Side-chain requirements for a nanobody against a Mesorhizobium DUF982 protein

The target was a DUF982 domain-containing protein from Mesorhizobium, possibly represented here by a single domain. Its site comprised a partly nonpolar helix face bearing an arginine, an acidic loop, and the start of the next helix.

Target sequence: MATHWFSPPVPVRTESAGMTRNVNNVEAAGQELMKWTKRGPKWNQSVRVCIACIADEMEPEEARKAFLAAAEETKMLAAPGVR

Starting nanobody: EVQLVESGGGLVQPGGSLRLSCAASGFAFEYASMSWVRQAPGKGLEWIGRINLFDNTNYNPSLKSLVTISRDNSKNTLYLQMNSLRAEDTATYYCAKKKGSSLDGYVSIGELVYWGQGTTVTVSS

Predicted starting complex, target first:
């Protein structure tokens, strides 16, 4: 039931050019994954890890790492935004 | 209520093979990481290996050539295939799981929270 938080957030591009979304939980990561049109191996792994986390069978840090890899694979990862 | 029930143990001659089963319920089995552990009489617990949600397996290096872990998500059942059994493989065999898994390949026995009752394998010449 509780939101599955992770830290640090993963910054990703949005549909709005120049806009970044800082994804900080498994549920939000799953929502972002479903929007993406490029769906390679890392995307597929991330979806399954997110589902496992929501089912309380996987640590949220694993979802953060998998989502980060999927974002890199699909060119959705934003530059680290903090200076 | 996580429940794990092992079966398939028994008496087997040296050089024989055996497949153990672990019936699971009370959790989302297909997304879980599952381990096998054994304990020889009078000895400590020995981790055998684990299988993750992607069916990737990692084994105790000393046992890797002797065991194969698999599972059938449609039956919520975990398996341990053992071949070329020796007297030193006499033990109680347990399936076990962590609360909240990681994708790390090796699992500390101290992190295993849910355990079955065990099934006993005796290898006797």
């Amino acid at each position: 039931m509780a939101t599955h938080w992770f830290s640090p957030p993963v910054p990703v591009r949005t549909e709005s050019a120049g806009m970044t979304r800082n994804v900080n939980n498994v549920e939000a990561a799953g929502q972002e994954l479903m929007k993406w049109t490029k769906r390679g191996p890392k995307w597929n792994q991330s979806v399954r890890v997110c589902i496992a986390c929501i089912a309380d069978e996987m640590e949220p840090e694993e979802a953060r790492k998998a989502f980060l890899a999927a974002a890199e694979e699909t060119k959705m990862l934003a530059a680290p935004g903090v200076r | 209520e996580v429940q794990l029930v092992e079966s398939g143990g028994g008496l087997v001659q040296p050089g024989g093979s055996l497949r153990l089963s672990c019936a699971a319920s009370g959790f989302a089995f297909e997304y879980a990481s599952m381990s096998w552990v054994r304990q020889a009489p009078g000895k400590g617990l020995e981790w055998i290996g684990r299988i993750n949600l992607f069916d990737n397996t990692n084994y105790n290096p000393s046992l890797k050539s002797l065991v194969t872990i698999s599972r059938d998500n449609s039956k919520n059942t975990l398996y341990l295939q053992m071949n070329s059994l020796r007297a030193e493989d006499t033990a109680t065999y347990y399936c076990a799981k962590k609360k909240g898994s990681s994708l790390d390949g090796y699992v500390s026995i101290g992190e295993l929270v849910y355990w079955g009752q065990g099934t006993t394998v005796t290898v006797s010449s």

All structures and binding outcomes described here were computed rather than measured. Residues are numbered sequentially along each chain, without an antibody numbering scheme.

At the outset, the nanobody's Y31 in CDR1 and L53 and F54 in CDR2 lay against the target helix, while its F27 and CDR3 met the target stretch from E57 to E62. Each variant was made from, and compared with, the best design so far, called the working design.

The first edit, S33A, changed a CDR1 serine that had no lasting contact with the target. It was predicted to be tolerated, with no clear gain, and was not kept. The alanine likewise stayed clear of the target, although binder L53 gained contact with target M58.

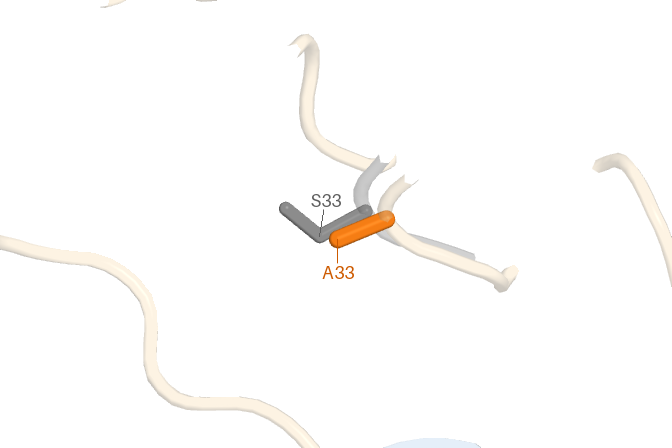
S33A, with no target residue near enough to draw; close-ups show the old side chain in gray, the new in orange and target residues in blue. These views use one predicted model apiece and draw its polar contacts as dashes; the discussion ignores those that don't recur across predictions.

G100R replaced a CDR3 glycine that only grazed target residues D56 to E59. The variant was far superior by the score and became the working design. The arginine formed a salt bridge with target D56 and packed against E57, M58 and E59, while binder L53 reached target M58. Added packing and a charge complementary to the acidic loop probably both helped.

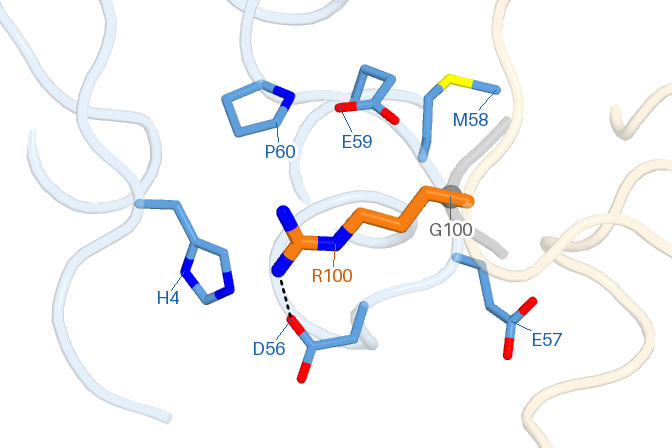
G100R beside target D56, E57, M58 and E59.

In CDR2, L53S altered a leucine that rested on target R48 and M58 and hydrogen-bonded to R48 through its backbone. The edit was computed to be strongly unfavorable. Serine lost that bond and scarcely reached either residue, suggesting that it was too small and polar for this surface.

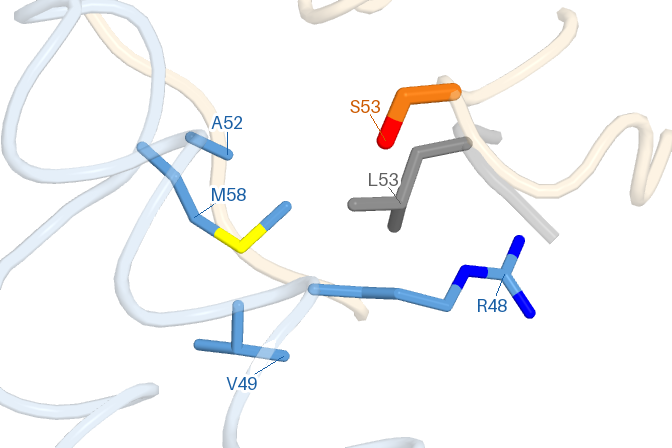
L53S with target R48, V49, A52 and M58.

A28N and L53F were made together, changing a CDR1 alanine at the fringe of target A55 and E57 and the same leucine on R48 and M58. The pair was predicted to be severely damaging. N28 packed against and hydrogen-bonded to target A55 and E57, and F53 touched R48, A52 and M58, but its backbone bond to R48 was absent. That loss, shared with L53S, may have mattered, although the two edits could not be separated.

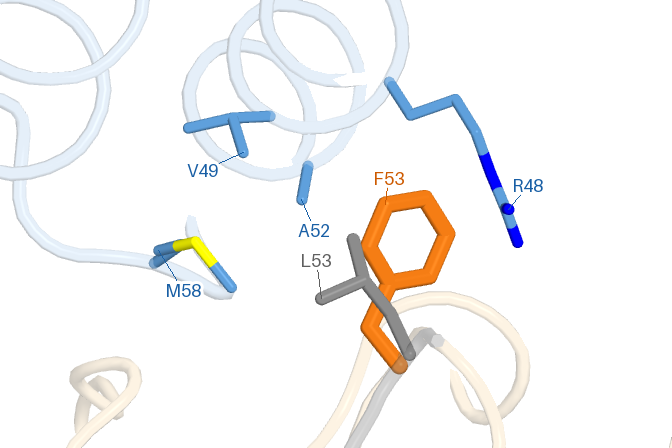
L53F among target R48, V49, A52 and M58.

S101R changed a CDR3 serine whose backbone paired with those of target E57 and E59, and which made a further hydrogen bond to the E57 backbone. By the score, this variant was far inferior. Arginine retained only the backbone pairing with E57, and binder L103 lost its hydrogen bond to target E62. Despite a suitable charge, the long side chain probably disturbed the close fit of the loops.

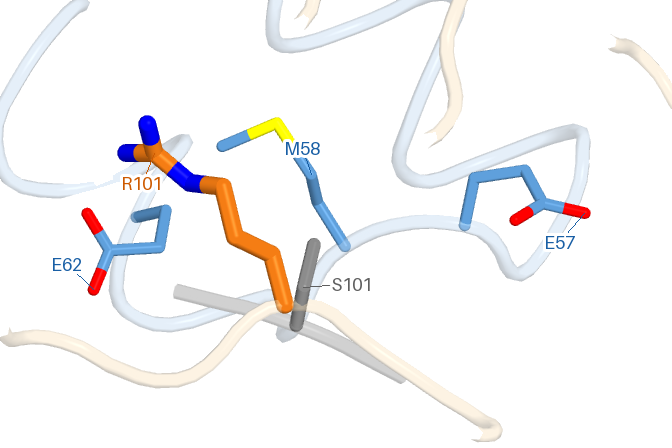
S101R near target E57, M58 and E62.

The next variant combined M34L, at a CDR1 position without stable target contact, with R100P, at the arginine that paired with target D56 and lay along E57, M58 and E59. It was predicted to be advantageous, and both edits entered the working design. Proline gave up the salt bridge but stayed against M58 and E59. Binder L53 left M58, while target R48 gained a salt bridge and a backbone hydrogen bond from binder E30, and packing from Y31. Proline restricts the backbone and may have held CDR3 in a suitable shape, though this variant alone could not assign the credit.

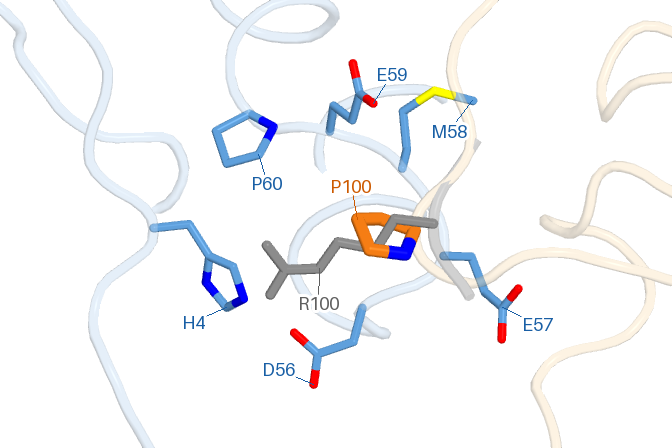
R100P alongside target D56, E57, M58 and E59.

Y31E replaced the CDR1 tyrosine that now covered target R48, I51 and A52. The result was computed to be highly unfavorable. No reliable bound arrangement was obtained, so new contacts could not be assigned. A charged side chain was presumably a poor substitute for an aromatic ring on this largely nonpolar patch.

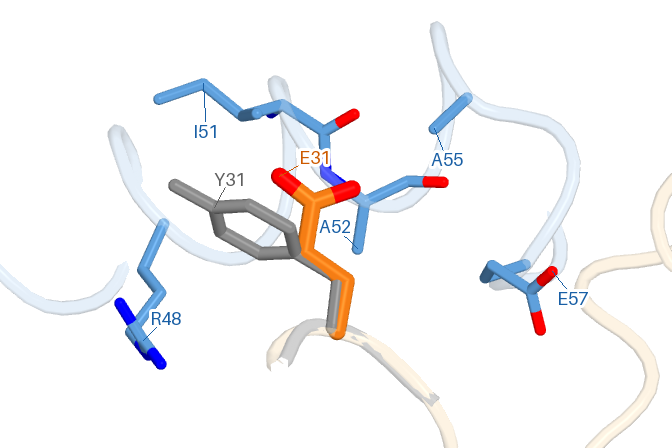
Y31E laid onto the working design's pose, with target R48, I51 and A52.

P100R exchanged the proline on target M58 and E59 for arginine while retaining binder L34. This variant was inferior by the score. The salt bridge to target D56 returned, but binder E30 lost its bonds to R48. The comparison isolated proline as preferable to arginine in this background, suggesting that loop shape counted for more than charge here.

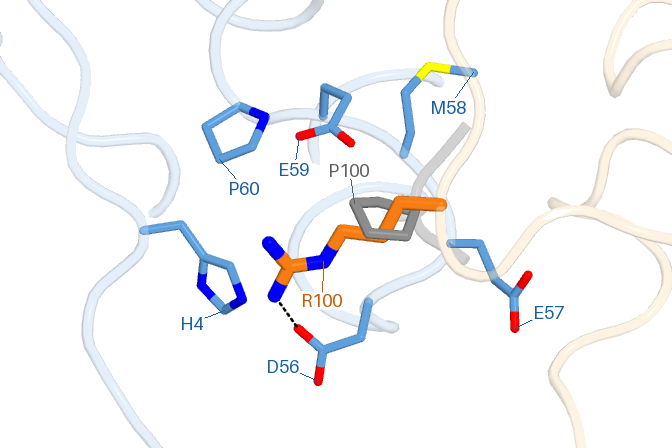
P100R with target D56, E57, M58 and E59.

F27Y added a hydroxyl to the CDR1 phenylalanine lying against target E57. The edit was predicted to be damaging. Tyrosine made only glancing contact with E57, and binder E30 and Y31 lost their interactions with target R48. Accommodating the hydroxyl may have shifted CDR1.

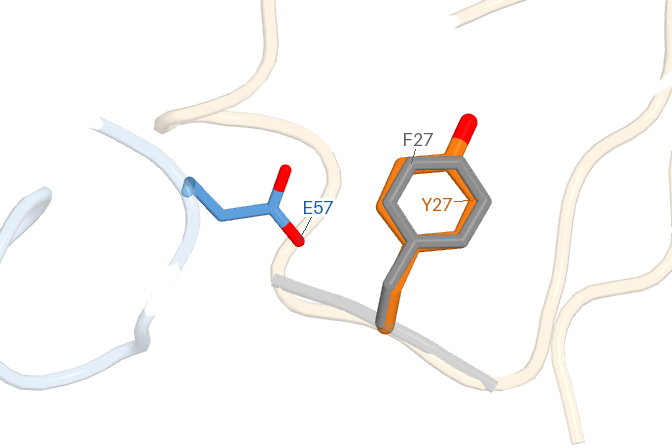
F27Y next to target E57.

Y31D and S101N jointly changed the tyrosine on target R48, I51 and A52 and the serine paired with the backbones of E57 and E59. The combination was far inferior by the score. The nanobody could not be placed with confidence, and either lost aromatic packing or disturbed backbone pairing could have been responsible.

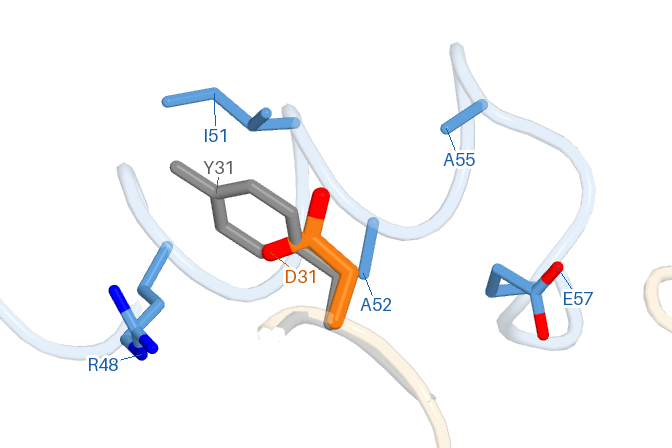
Y31D superimposed on the working design's pose, near target R48, I51 and A52.

Y31D was also combined with P100A, altering the same tyrosine and the proline against target M58 and E59. This pairing was computed to be strongly unfavorable. D31 touched target A52 and E57 and formed a salt bridge with R48, but no longer covered I51, and binder E30 lost its own bridge to R48. A100 preserved the proline's contacts, although neighboring K99 lost its packing against target D56 and E57. Losing the aromatic ring, the proline's rigidity or both apparently outweighed the new charge pair.

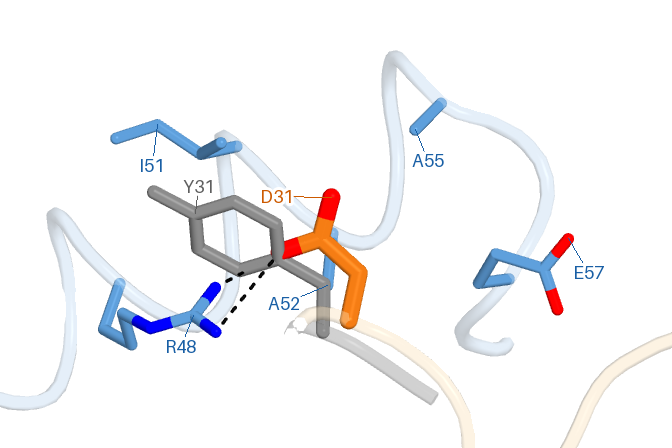
Y31D facing target R48, I51, A52 and E57.

P100Y put an aromatic residue in place of the proline on target M58 and E59. The prediction was that this would be severely damaging. Tyrosine kept those contacts and added D56, but binder K99 lost its packing against D56 and E57 and its salt bridge to E57. A bulky ring, offering neither proline's constraint nor arginine's charge, probably unsettled the adjacent part of CDR3.

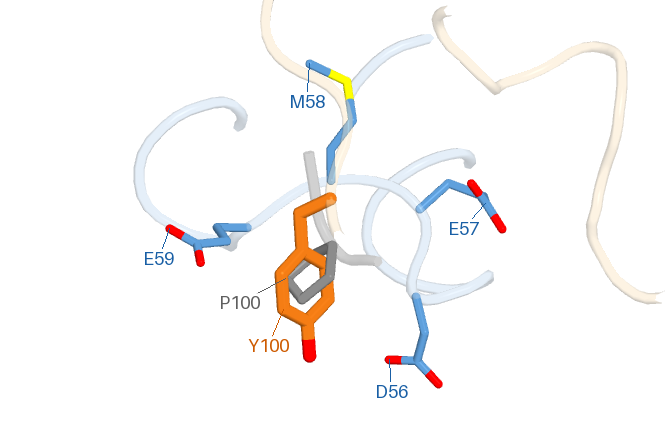
P100Y beside target D56, E57, M58 and E59.

S101W replaced the serine whose backbone paired with target E57 and E59. The score placed this variant as far inferior to the working design. Tryptophan maintained the pairing and added contacts with E57 and M58, so the local contacts did not explain the result. Binder E30 lost its bonds to target R48, hinting that bulk here shifted the wider interface.

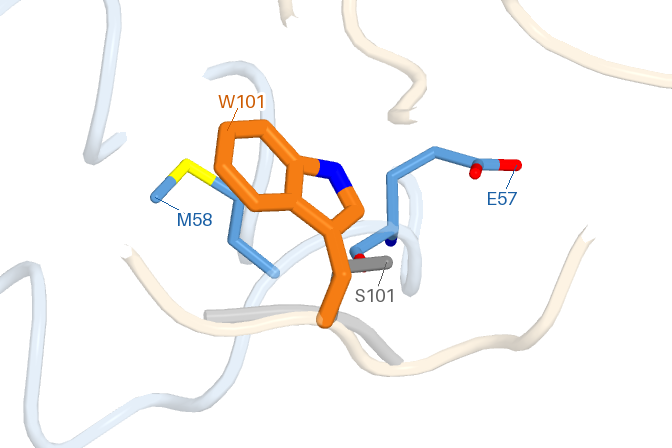
S101W with target E57 and M58.

Y31T was paired with L103N, changing the tyrosine on the target helix and a CDR3 leucine that touched target M58 and E62 and bonded to E62 through its backbone. Together they were computed to be highly unfavorable. No dependable model of the complex emerged. Both edits traded nonpolar surface for smaller polar groups, a plausible cause, but their separate effects remained unknown.

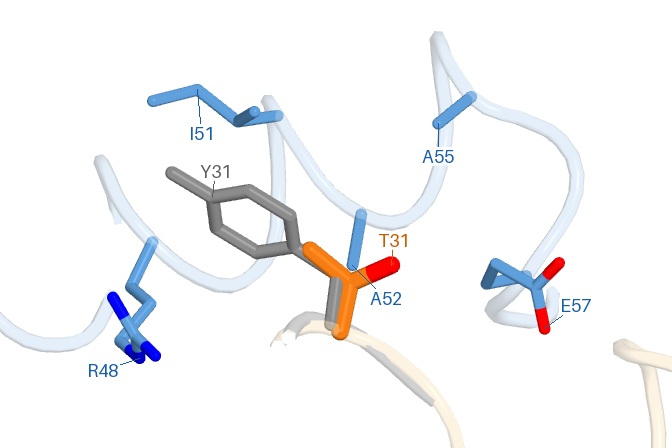
Y31T overlaid on the working design's pose, with target R48, I51 and A52.

F54L changed the CDR2 phenylalanine spanning target Q45, R48 and V49. It was predicted to be very damaging. Leucine reached only Q45, and the bonds from binder E30 to R48 disappeared. Nonpolar character alone seemed insufficient without the breadth of the ring.

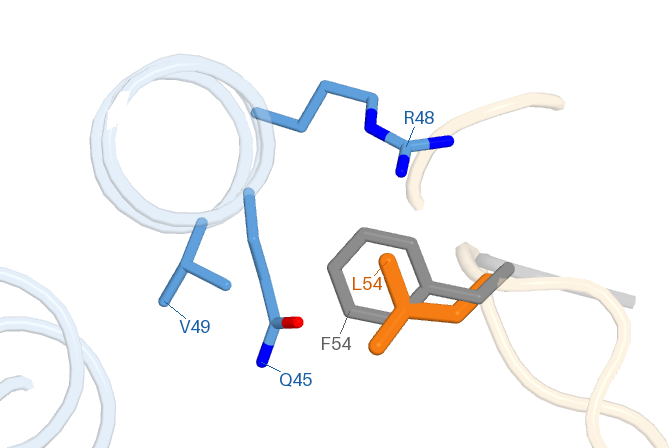
F54L against target Q45, R48 and V49.

In CDR3, S102H replaced a serine resting on target E62. The variant was inferior by the score. Histidine merely brushed M58 and E62, and binder E30 again lost its bonds to R48. The larger side chain may not have fitted the space that serine occupied.

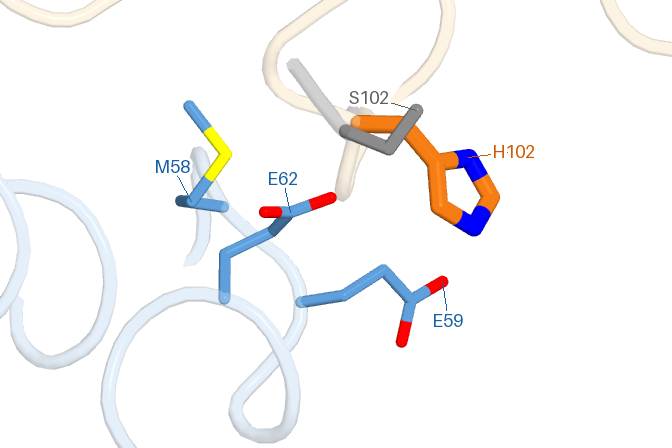
S102H near target M58, E59 and E62.

F27I and F54V replaced the phenylalanines that met target E57 and the Q45, R48 and V49 patch, respectively. The pair was computed to be strongly unfavorable. Its binding geometry was too uncertain to interpret. The outcome agreed with the single edits at these positions in suggesting a preference for phenylalanine, without showing which loss mattered more.

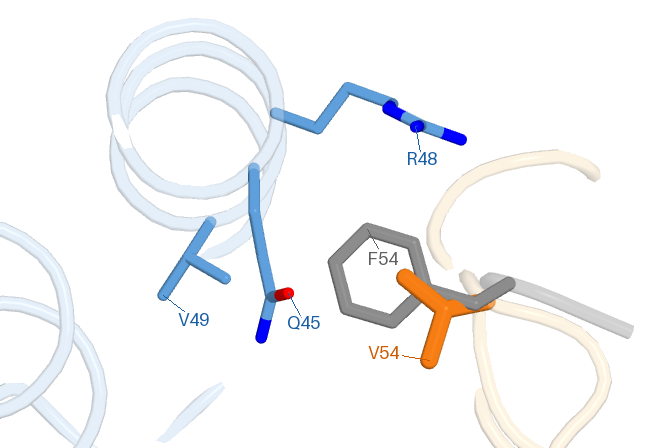
F54V placed on the working design's pose, with target Q45, R48 and V49.

The best design overall carried M34L and G100P relative to the start. It was far superior to the starting nanobody by the score, and its interface was predicted with confidence.

Final sequence: EVQLVESGGGLVQPGGSLRLSCAASGFAFEYASLSWVRQAPGKGLEWIGRINLFDNTNYNPSLKSLVTISRDNSKNTLYLQMNSLRAEDTATYYCAKKKPSSLDGYVSIGELVYWGQGTTVTVSS

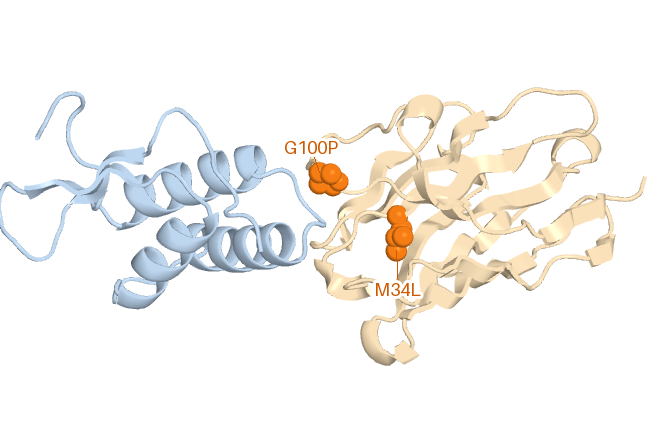
The final complex, with the target in pale blue, the binder in pale orange and the side chains introduced by M34L and G100P as orange spheres.

Along the target helix, the predictions favored aromatic and nonpolar binder residues: Y31 over R48, I51 and A52, F54 over Q45, R48 and V49, and L53 against R48 with its backbone hydrogen bond intact. Binder E30 supplied a complementary charge to R48, an interaction lost in many inferior variants, though E30 itself was never edited.

At the acidic loop, the predictions favored phenylalanine at binder position 27, proline ahead of arginine at 100, and small serines at 101 and 102, with the backbone of S101 paired to the target's. Binder K97, K98 and K99 formed salt bridges with target E57 or E59, and L103 covered M58 and E62, but their individual contributions, like that of L34, were not isolated. The predictions argued against shrinking the helix-facing residues or making them acidic or more polar, against tyrosine at 27 or 100, and against bulk at 101 or 102, even where it added contacts.